# Shaping a minibinder for a GreA/GreB domain

How does a small helical protein settle onto a surface where prolines and aromatic rings lie among charged groups? It has to cover the nonpolar patches while compensating any polar group that it takes away from water. Here the surface belongs to a Cohnella protein containing a transcription elongation factor GreA/GreB C-terminal domain.

Target sequence: MSHSSEAAFREHLLEQLAYFDKETSELLRKAYPDLAKRDAIHELITGYCDHIQAYLDGDIIGETDVCVWIGSVVTIVDETDGSEERYKIVLPHEIDADLGYISFLSPLGSRLLLARRGDRIEVDSPAGSYGVLLFETVYG

Starting minibinder, 68 residues: MRDERKRERMREIIRRFFPRISDEEVEEIVELLIRKHGDPEGALERLDRDLSLFDADNPEPLLRFLRR

Here is the predicted structure of the unmutated complex.
Amino acid sequence: MSHSSEAAFREHLLEQLAYFDKETSELLRKAYPDLAKRDAIHELITGYCDHIQAYLDGDIIGETDVCVWIGSVVTIVDETDGSEERYKIVLPHEIDADLGYISFLSPLGSRLLLARRGDRIEVDSPAGSYGVLLFETVYG
Amino acid sequence: MRDERKRERMREIIRRFFPRISDEEVEEIVELLIRKHGDPEGALERLDRDLSLFDADNPEPLLRFLRR
Repeated sequence: MSHSSEAAFREHLLEQLAYFDKETSELLRKAYPDLAKRDAIHELITGYCDHIQAYLDGDIIGETDVCVWIGSVVTIVDETDGSEERYKIVLPHEIDADLGYISFLSPLGSRLLLARRGDRIEVDSPAGSYGVLLFETVYG
Repeated sequence: MRDERKRERMREIIRRFFPRISDEEVEEIVELLIRKHGDPEGALERLDRDLSLFDADNPEPLLRFLRR
């Protein structure tokens, strides 16, 4: 990765930390009165931001295309029928159904966040549970 | 025959997923899913995948996705 590419990635992560510092309270408020959902969202955001900080501190390296970040394009394979689909994990205000941009708060997006290439992911929703394989993740 | 039962099942699941959704939006989602997947059985089998792309607070992103 070039110096400019790494610098851009680090800048994007810093912007995400600033976003969550500013916006987390409102995201949690919107889950009310579902306290279990609120707590799950808080835990997800906390774990994600801790991972960002570990990267920025140099405690983990070479992770840009190894795990799923907000901003990553993922290729998943449905374990039931083998179909392949591609999505970008984004912030809630960046959702764009035409471009395949799904929120990190969706059932699929939240299970993919910080997942690693090759992981088997179980997605749970009111409609049921299904499995996908994380085949590929690429930042950007 | 069994297609109306499958539609009813989809409506139930969609309302559980989107608690504030209107009846009109539920019916539109059901019909768009049937169009997307070819028949009510196919739509019901894939409903969990289609819903899992979206947060439960607003059905509009799903409607935009299905209308395209």

All structures and binding outcomes here are computed, and none comes from an assay. Each mutant is built from and compared with the reference, the best design so far. Mutations are always in the binder, and target residues are identified as such.

## Arg49 to Ile and Phe54 to Met

Does this pair raise binding? It doesn't; predicted binding falls sharply. Arg49, in helix 3, forms a salt bridge with target Asp78, hydrogen-bonds to target Thr80 and rests against target Tyr130. Isoleucine keeps only the tyrosine contact. Loop position 54 merely grazes the target before and after, so the lost polar bonds are the likelier cause. The starting design remains the reference.

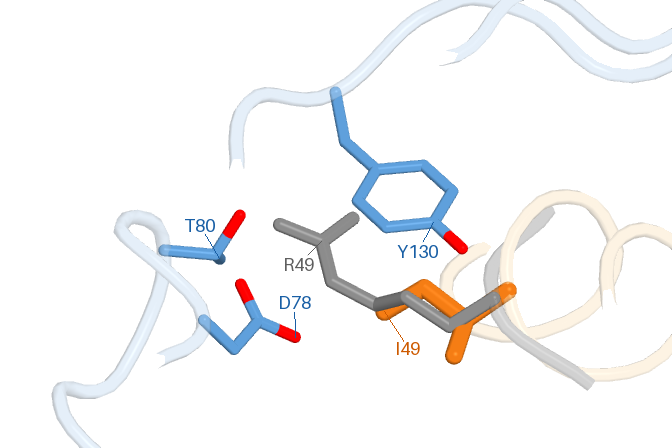
Arg49 to Ile, with the old side chain gray, the new one orange, and target Asp78, Thr80 and Tyr130 blue. Here and below, any dashes link polar atoms that lie close in one sampled model; the text goes by what most predictions agree on, which may be fewer bonds.

## Arg16 to Val, Asp48 to Thr and Arg49 to Lys

Which way does affinity shift? Downward; it is predicted to drop. Lys49 pairs with target Asp78 and Glu85 but misses target Thr80. In helix 1, Val16 cannot make arginine's hydrogen bond to the backbone of target Pro126. Thr48 gains a bond to the backbone of target Ala127, apparently too little to compensate.

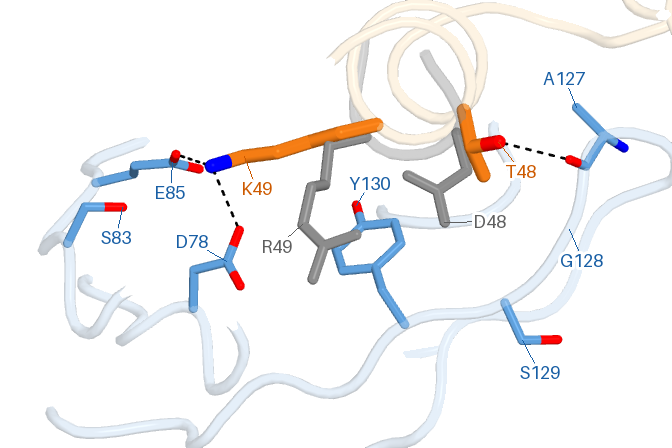
Arg49 to Lys and Asp48 to Thr beside target Asp78, Glu85, Ala127 and Tyr130.

## Arg49 to Asn, Leu53 to Ile and Asp55 to Ser

Do these mutations impair binding? Yes, severely, in the prediction. Neutral Asn49 offers target Asp78 a hydrogen bond in place of a salt bridge, and Ser55 loses its loop position's salt bridge to target Lys37. Ile53 still lies against target Tyr87 and Ile102, which points toward the missing charge pairs.

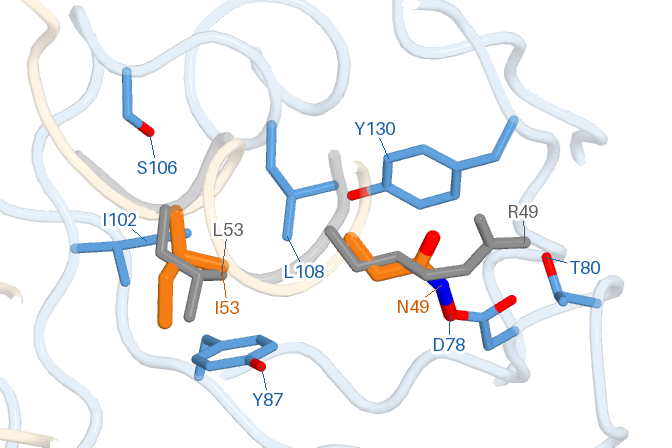
Leu53 to Ile and Arg49 to Asn with target Asp78, Tyr87, Ile102 and Tyr130.

## Arg46 to Ala, Asp55 to Glu and Arg68 to Ile

Should these go into affinity maturation? No; they seem to undermine modelled binding. Alanine removes the salt bridges from helix 3's Arg46 to target Asp78, Asp81 and Glu85, a plausible cost. Glu55 also leaves target Lys37 for target Ser103 and Leu105, while terminal Ile68 keeps touching target Asp98.

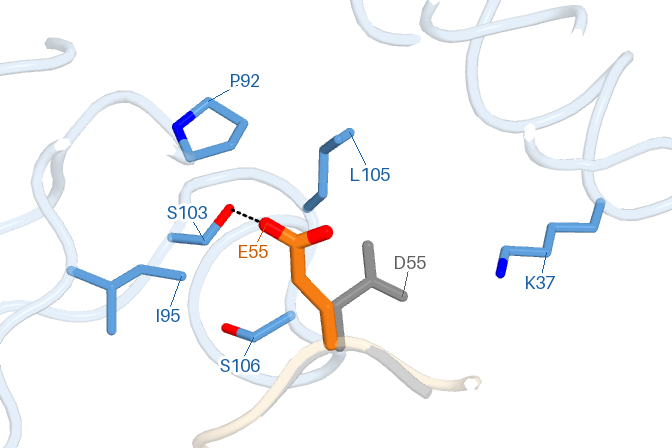
Asp55 to Glu among target Lys37, Ser103 and Leu105.

## Phe17 to Tyr and Ser52 to Phe

Suppose both are present. Is this a poorer binder? Yes, it is predicted to be far poorer. Phe52 keeps serine's contacts and reaches target Val123, Ser125, Ala127 and Gly128 as well. Yet Tyr17 largely loses the hold that Phe17 has on target Pro107 and Pro126. Bulk at 52 may crowd helix 1 away, or the new hydroxyl may suit the prolines badly.

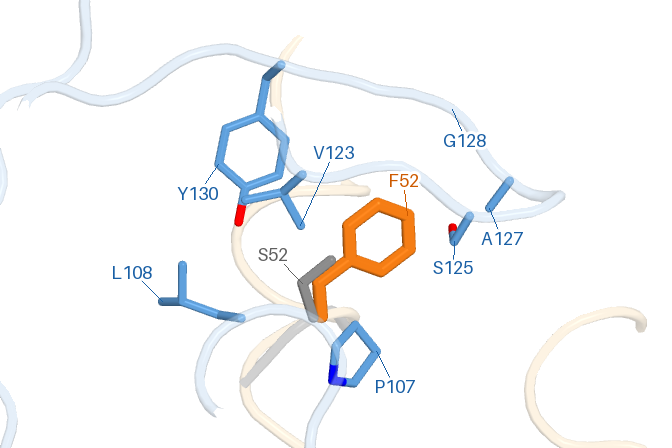
Ser52 to Phe with target Pro107, Val123, Ser125 and Tyr130.

## Met10 to Leu and Ser52 to Gly

Would you say binding rises? It doesn't; computed binding drops steeply. Position 10, in helix 1, has no lasting target contact in either form. Gly52 retains the backbone hydrogen bond to target Leu108 but has no side chain to fit against target Pro107 and Tyr130, probably leaving a gap. Arg49 also loses its bond to target Thr80.

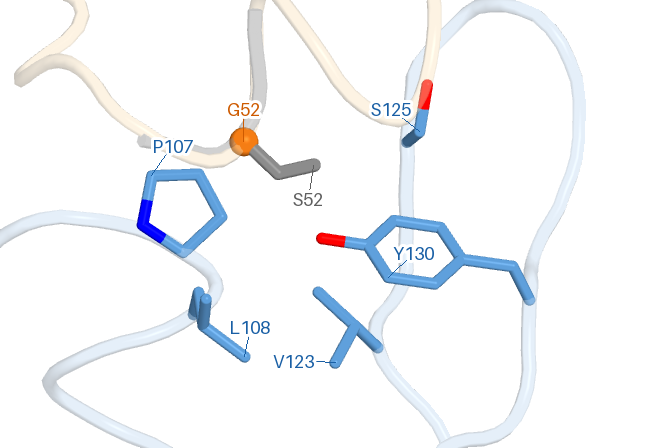
Ser52 to Gly beside target Pro107, Leu108 and Tyr130.

## Asp48 to Asn, Arg49 to Met and Phe54 to Arg

In which direction does affinity move? Far downward, by prediction. The mutant cannot be placed reliably on the target, so its contacts are unknown. Methionine cannot reproduce Arg49's salt bridge to target Asp78, but any of the mutations could contribute.

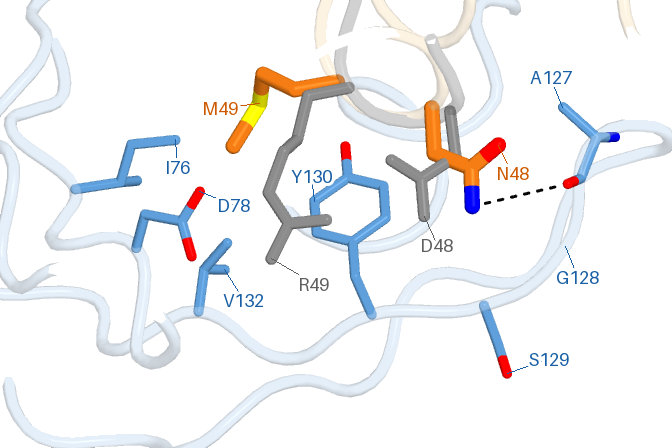
Asp48 to Asn and Arg49 to Met with target Asp78, Ala127 and Tyr130.

## Ala56 to Pro and Arg68 to Ser

Does this pair impair binding? No, it improves predicted binding, and both mutations enter the new reference. Pro56 leans on target Lys37, which alanine only brushes, while Ser68 nearly lets go of target Asp98.

Hydrogen bonds appear from Arg20 to the backbone of target Tyr32, from Ser52 to target Tyr130 and from Asp55 to target Ser103. Proline restricts its own backbone and may hold the loop in a useful shape, although its effect is not separated from that of Ser68.

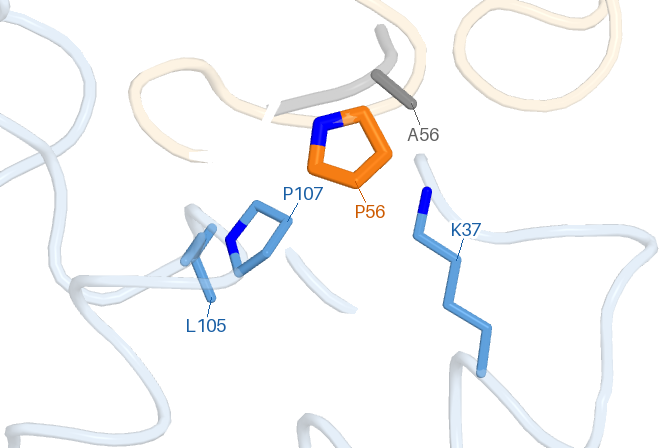
Ala56 to Pro near target Lys37, Leu105 and Pro107.

## Leu51 to Met, Phe54 to His and Asp57 to Ala

Do these belong in affinity maturation? No; they seem to weaken computed binding greatly, and no dependable arrangement emerges. In the reference, Leu51 only skims the target, Phe54 now meets target Ala97, and Asp57 pairs with target Lys37. A more polar ring and a missing charge may unsettle the loop.

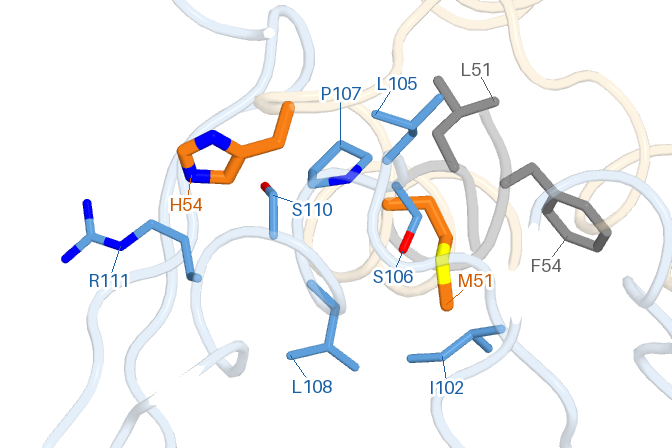
Phe54 to His and Leu51 to Met, laid onto the reference pose, near target Leu105, Ser106 and Pro107.

## Asp48 to Pro and Ser52 to Gly

With both in place, is the binder poorer? Yes, it is expected to be. Gly52 again gives up target Pro107 and Tyr130, now including serine's hydrogen bond to the tyrosine, and Pro56 leaves target Lys37. Pro48 keeps aspartate's contacts and adds target Gly128, though proline may strain helix 3.

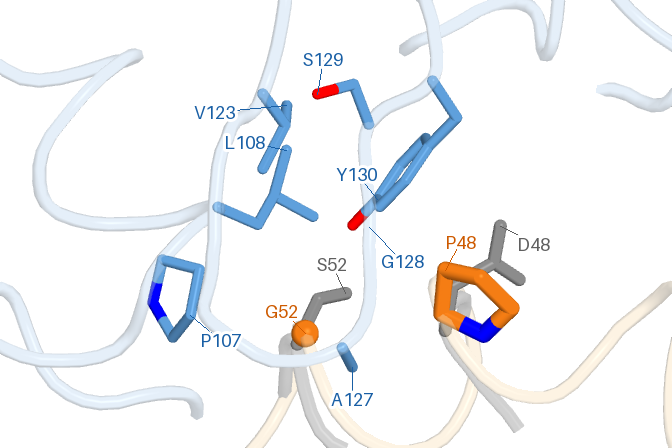
Ser52 to Gly and Asp48 to Pro with target Pro107, Ala127, Gly128 and Tyr130.

## Asp48 to Pro and Pro56 to Ala

Does this combination raise binding? No, it lowers predicted binding substantially. Pro48 trades target Tyr130 for target Gly128, and Ala56 scarcely reaches target Lys37. The bonds from Arg20 to target Tyr32 and from Asp55 to target Ser103 vanish. That fits a loop-organizing role for Pro56, though Pro48 may share the blame.

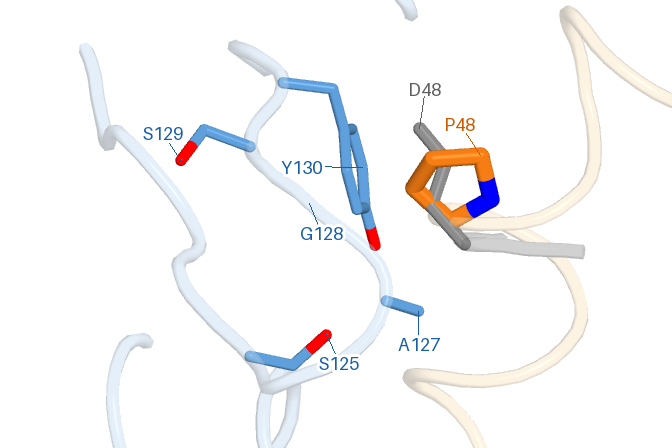
Asp48 to Pro beside target Ala127, Gly128 and Tyr130.

## Ser52 to Gly and Asn58 to Phe

Where do you expect affinity to go? Downward; a large drop is predicted. This time Gly52 loses even the backbone bond to target Leu108, and Asp55 parts from target Ser103 and Leu105. Loop position 58 has no stable target partner either way. The binder appears to shift out of its seat.

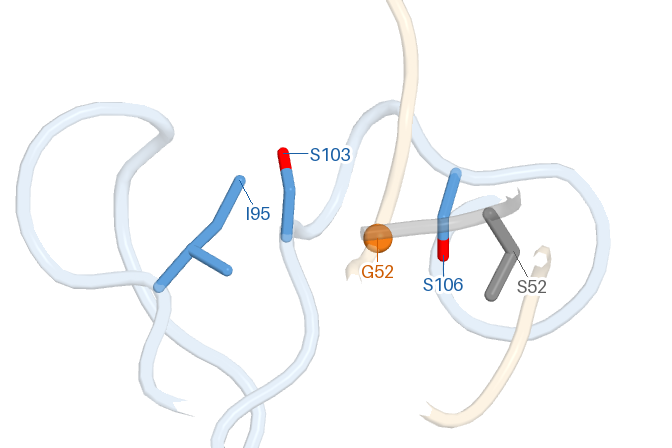
Ser52 to Gly, with the old binder laid onto the new pose, near target Ile95, Ser103 and Ser106.

## Phe54 to Met and Ser68 to Arg

Is binding impaired here? Yes, modelled binding suffers badly, even though Arg68 forms a salt bridge with target Asp98. Met54 leaves target Ala97, and neighboring Asp55 loses target Ser103, Leu105 and Ser106. The phenyl ring may brace the loop better than flexible methionine does, but the return of arginine could matter too.

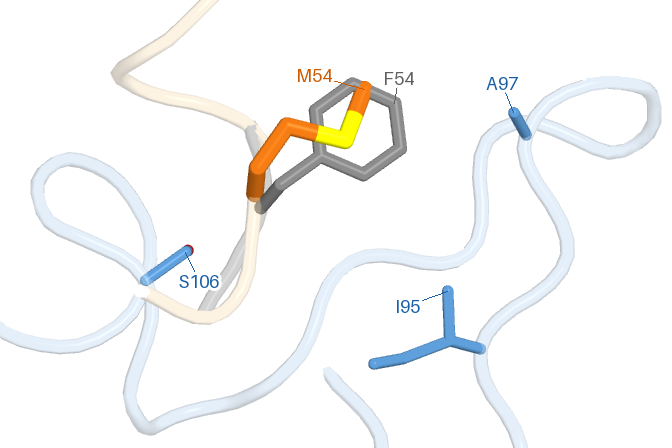
Phe54 to Met with target Ile95, Ala97 and Ser106.

## Ile13 to Trp, Phe17 to Leu and Arg49 to Lys

Should this set be carried forward? No; it seems to cut predicted binding heavily, leaving no trustworthy model of the complex. In the reference, Ile13 and Phe17 together cover target Pro107, Pro126 and Ala127. Enlarging one and shrinking the other may spoil that fit, while lysine lacks arginine's broad hydrogen-bonding head.

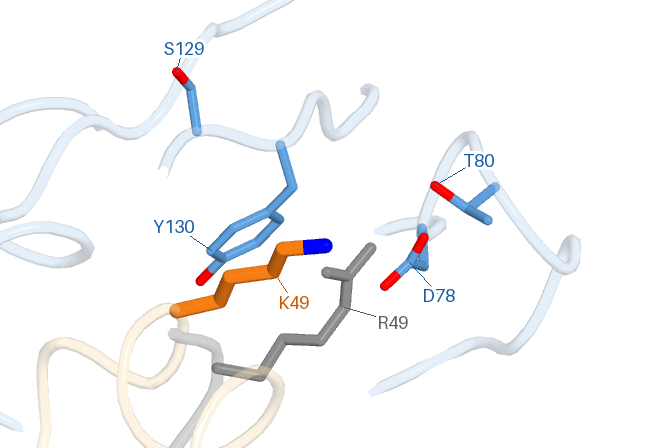
Arg49 to Lys, laid onto the reference pose, beside target Asp78, Thr80 and Tyr130.

## Phe17 to Leu, Ser52 to Gly and Pro56 to Tyr

Suppose all three are made. Does the binder become poorer? Yes, much poorer, as computed. Leu17 and Gly52 both lose target Pro107, and Gly52 also loses target Tyr130. Tyr56 lies against target Pro107 and Pro126 instead of target Lys37, while Asp55 loses its bond to target Ser103, suggesting a rearranged loop.

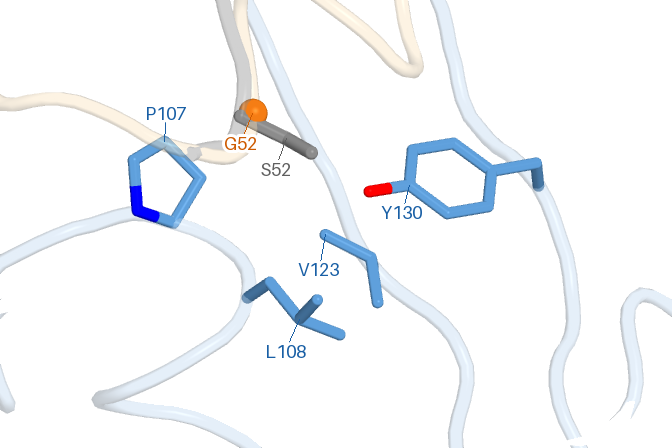
Ser52 to Gly among target Pro107, Leu108, Val123 and Tyr130.

## Phe17 to Val and Phe54 to Lys

Can this pair raise binding? No; predicted binding is far lower, and the binder's placement is too uncertain to read contacts from. Valine may be too short to span target Pro107 and Pro126, and lysine brings a charge where a ring meets target Ala97 in the reference.

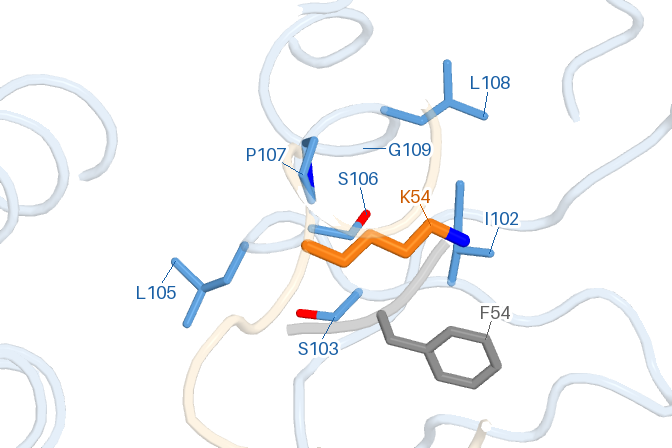
Phe54 to Lys, laid onto the reference pose, near target Ile102, Ser106 and Pro107.

## Met1 to Ser, Arg16 to Glu and Arg20 to Tyr

Which way do these move affinity? Upward; it is predicted to rise, and this mutant becomes the reference. Position 1 stays off the interface, Glu16 still touches target Pro126, and loop residue Tyr20 keeps the hydrogen bond to the backbone of target Tyr32. Asp55 gains contact with target Ile95. Such modest differences do not clearly explain the improvement.

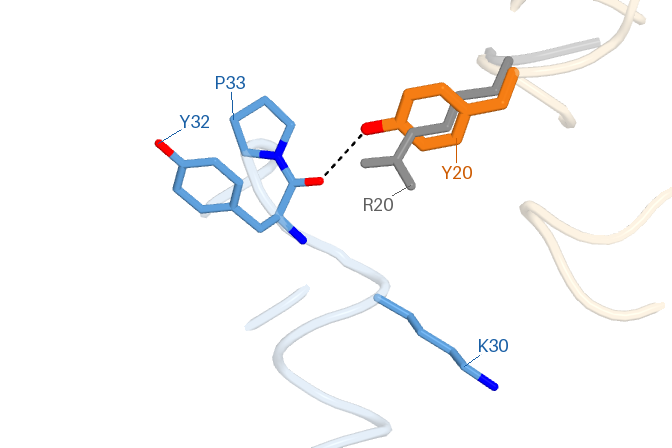
Arg20 to Tyr beside target Lys30, Tyr32 and Pro33.

## What does this target want?

The best design carries Met1 to Ser, Arg16 to Glu, Arg20 to Tyr, Ala56 to Pro and Arg68 to Ser. It is predicted to bind far better than the start, with a confidently modelled interface.

Final sequence: SRDERKRERMREIIREFFPYISDEEVEEIVELLIRKHGDPEGALERLDRDLSLFDPDNPEPLLRFLRS

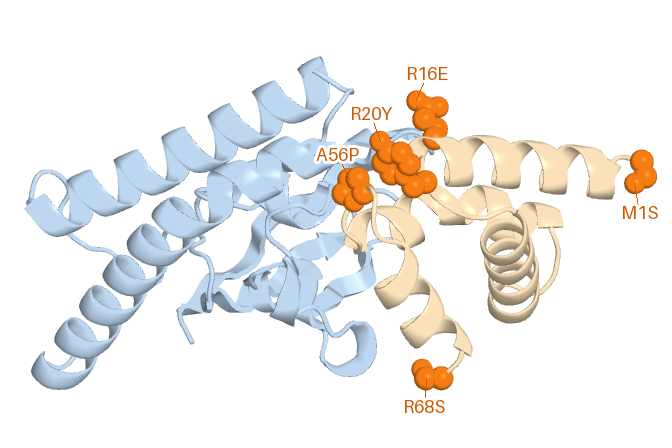
The final complex, with the target pale blue, the binder pale orange and side chains that differ from the start as orange spheres.

Because every mutant combines mutations, preferences at single positions are inferences. In helix 3, the predictions favor arginine at 49 for target Asp78, Thr80 and Tyr130, a small serine at 52 against target Pro107 and Tyr130, and an aliphatic side chain at 53 for target Tyr87 and Ile102. In helix 1, they favor nonpolar Ile13 and Phe17 over the patch around target Pro126.

In the loop, they favor aromatic Phe54, hydrogen-bonding Asp55 and rigid Pro56, even though the proline is not among the final design's steady contacts. Tyr20 adds a bond to the target backbone, while Pro61 and Phe65 in helix 4 cover target Ile95 and Ala97.

The predictions argue against glycine or a bulky ring at 52, proline at 48, and replacing Arg49, Phe17 or Phe54. They also caution against accepting a new contact at the expense of these well-fitted ones.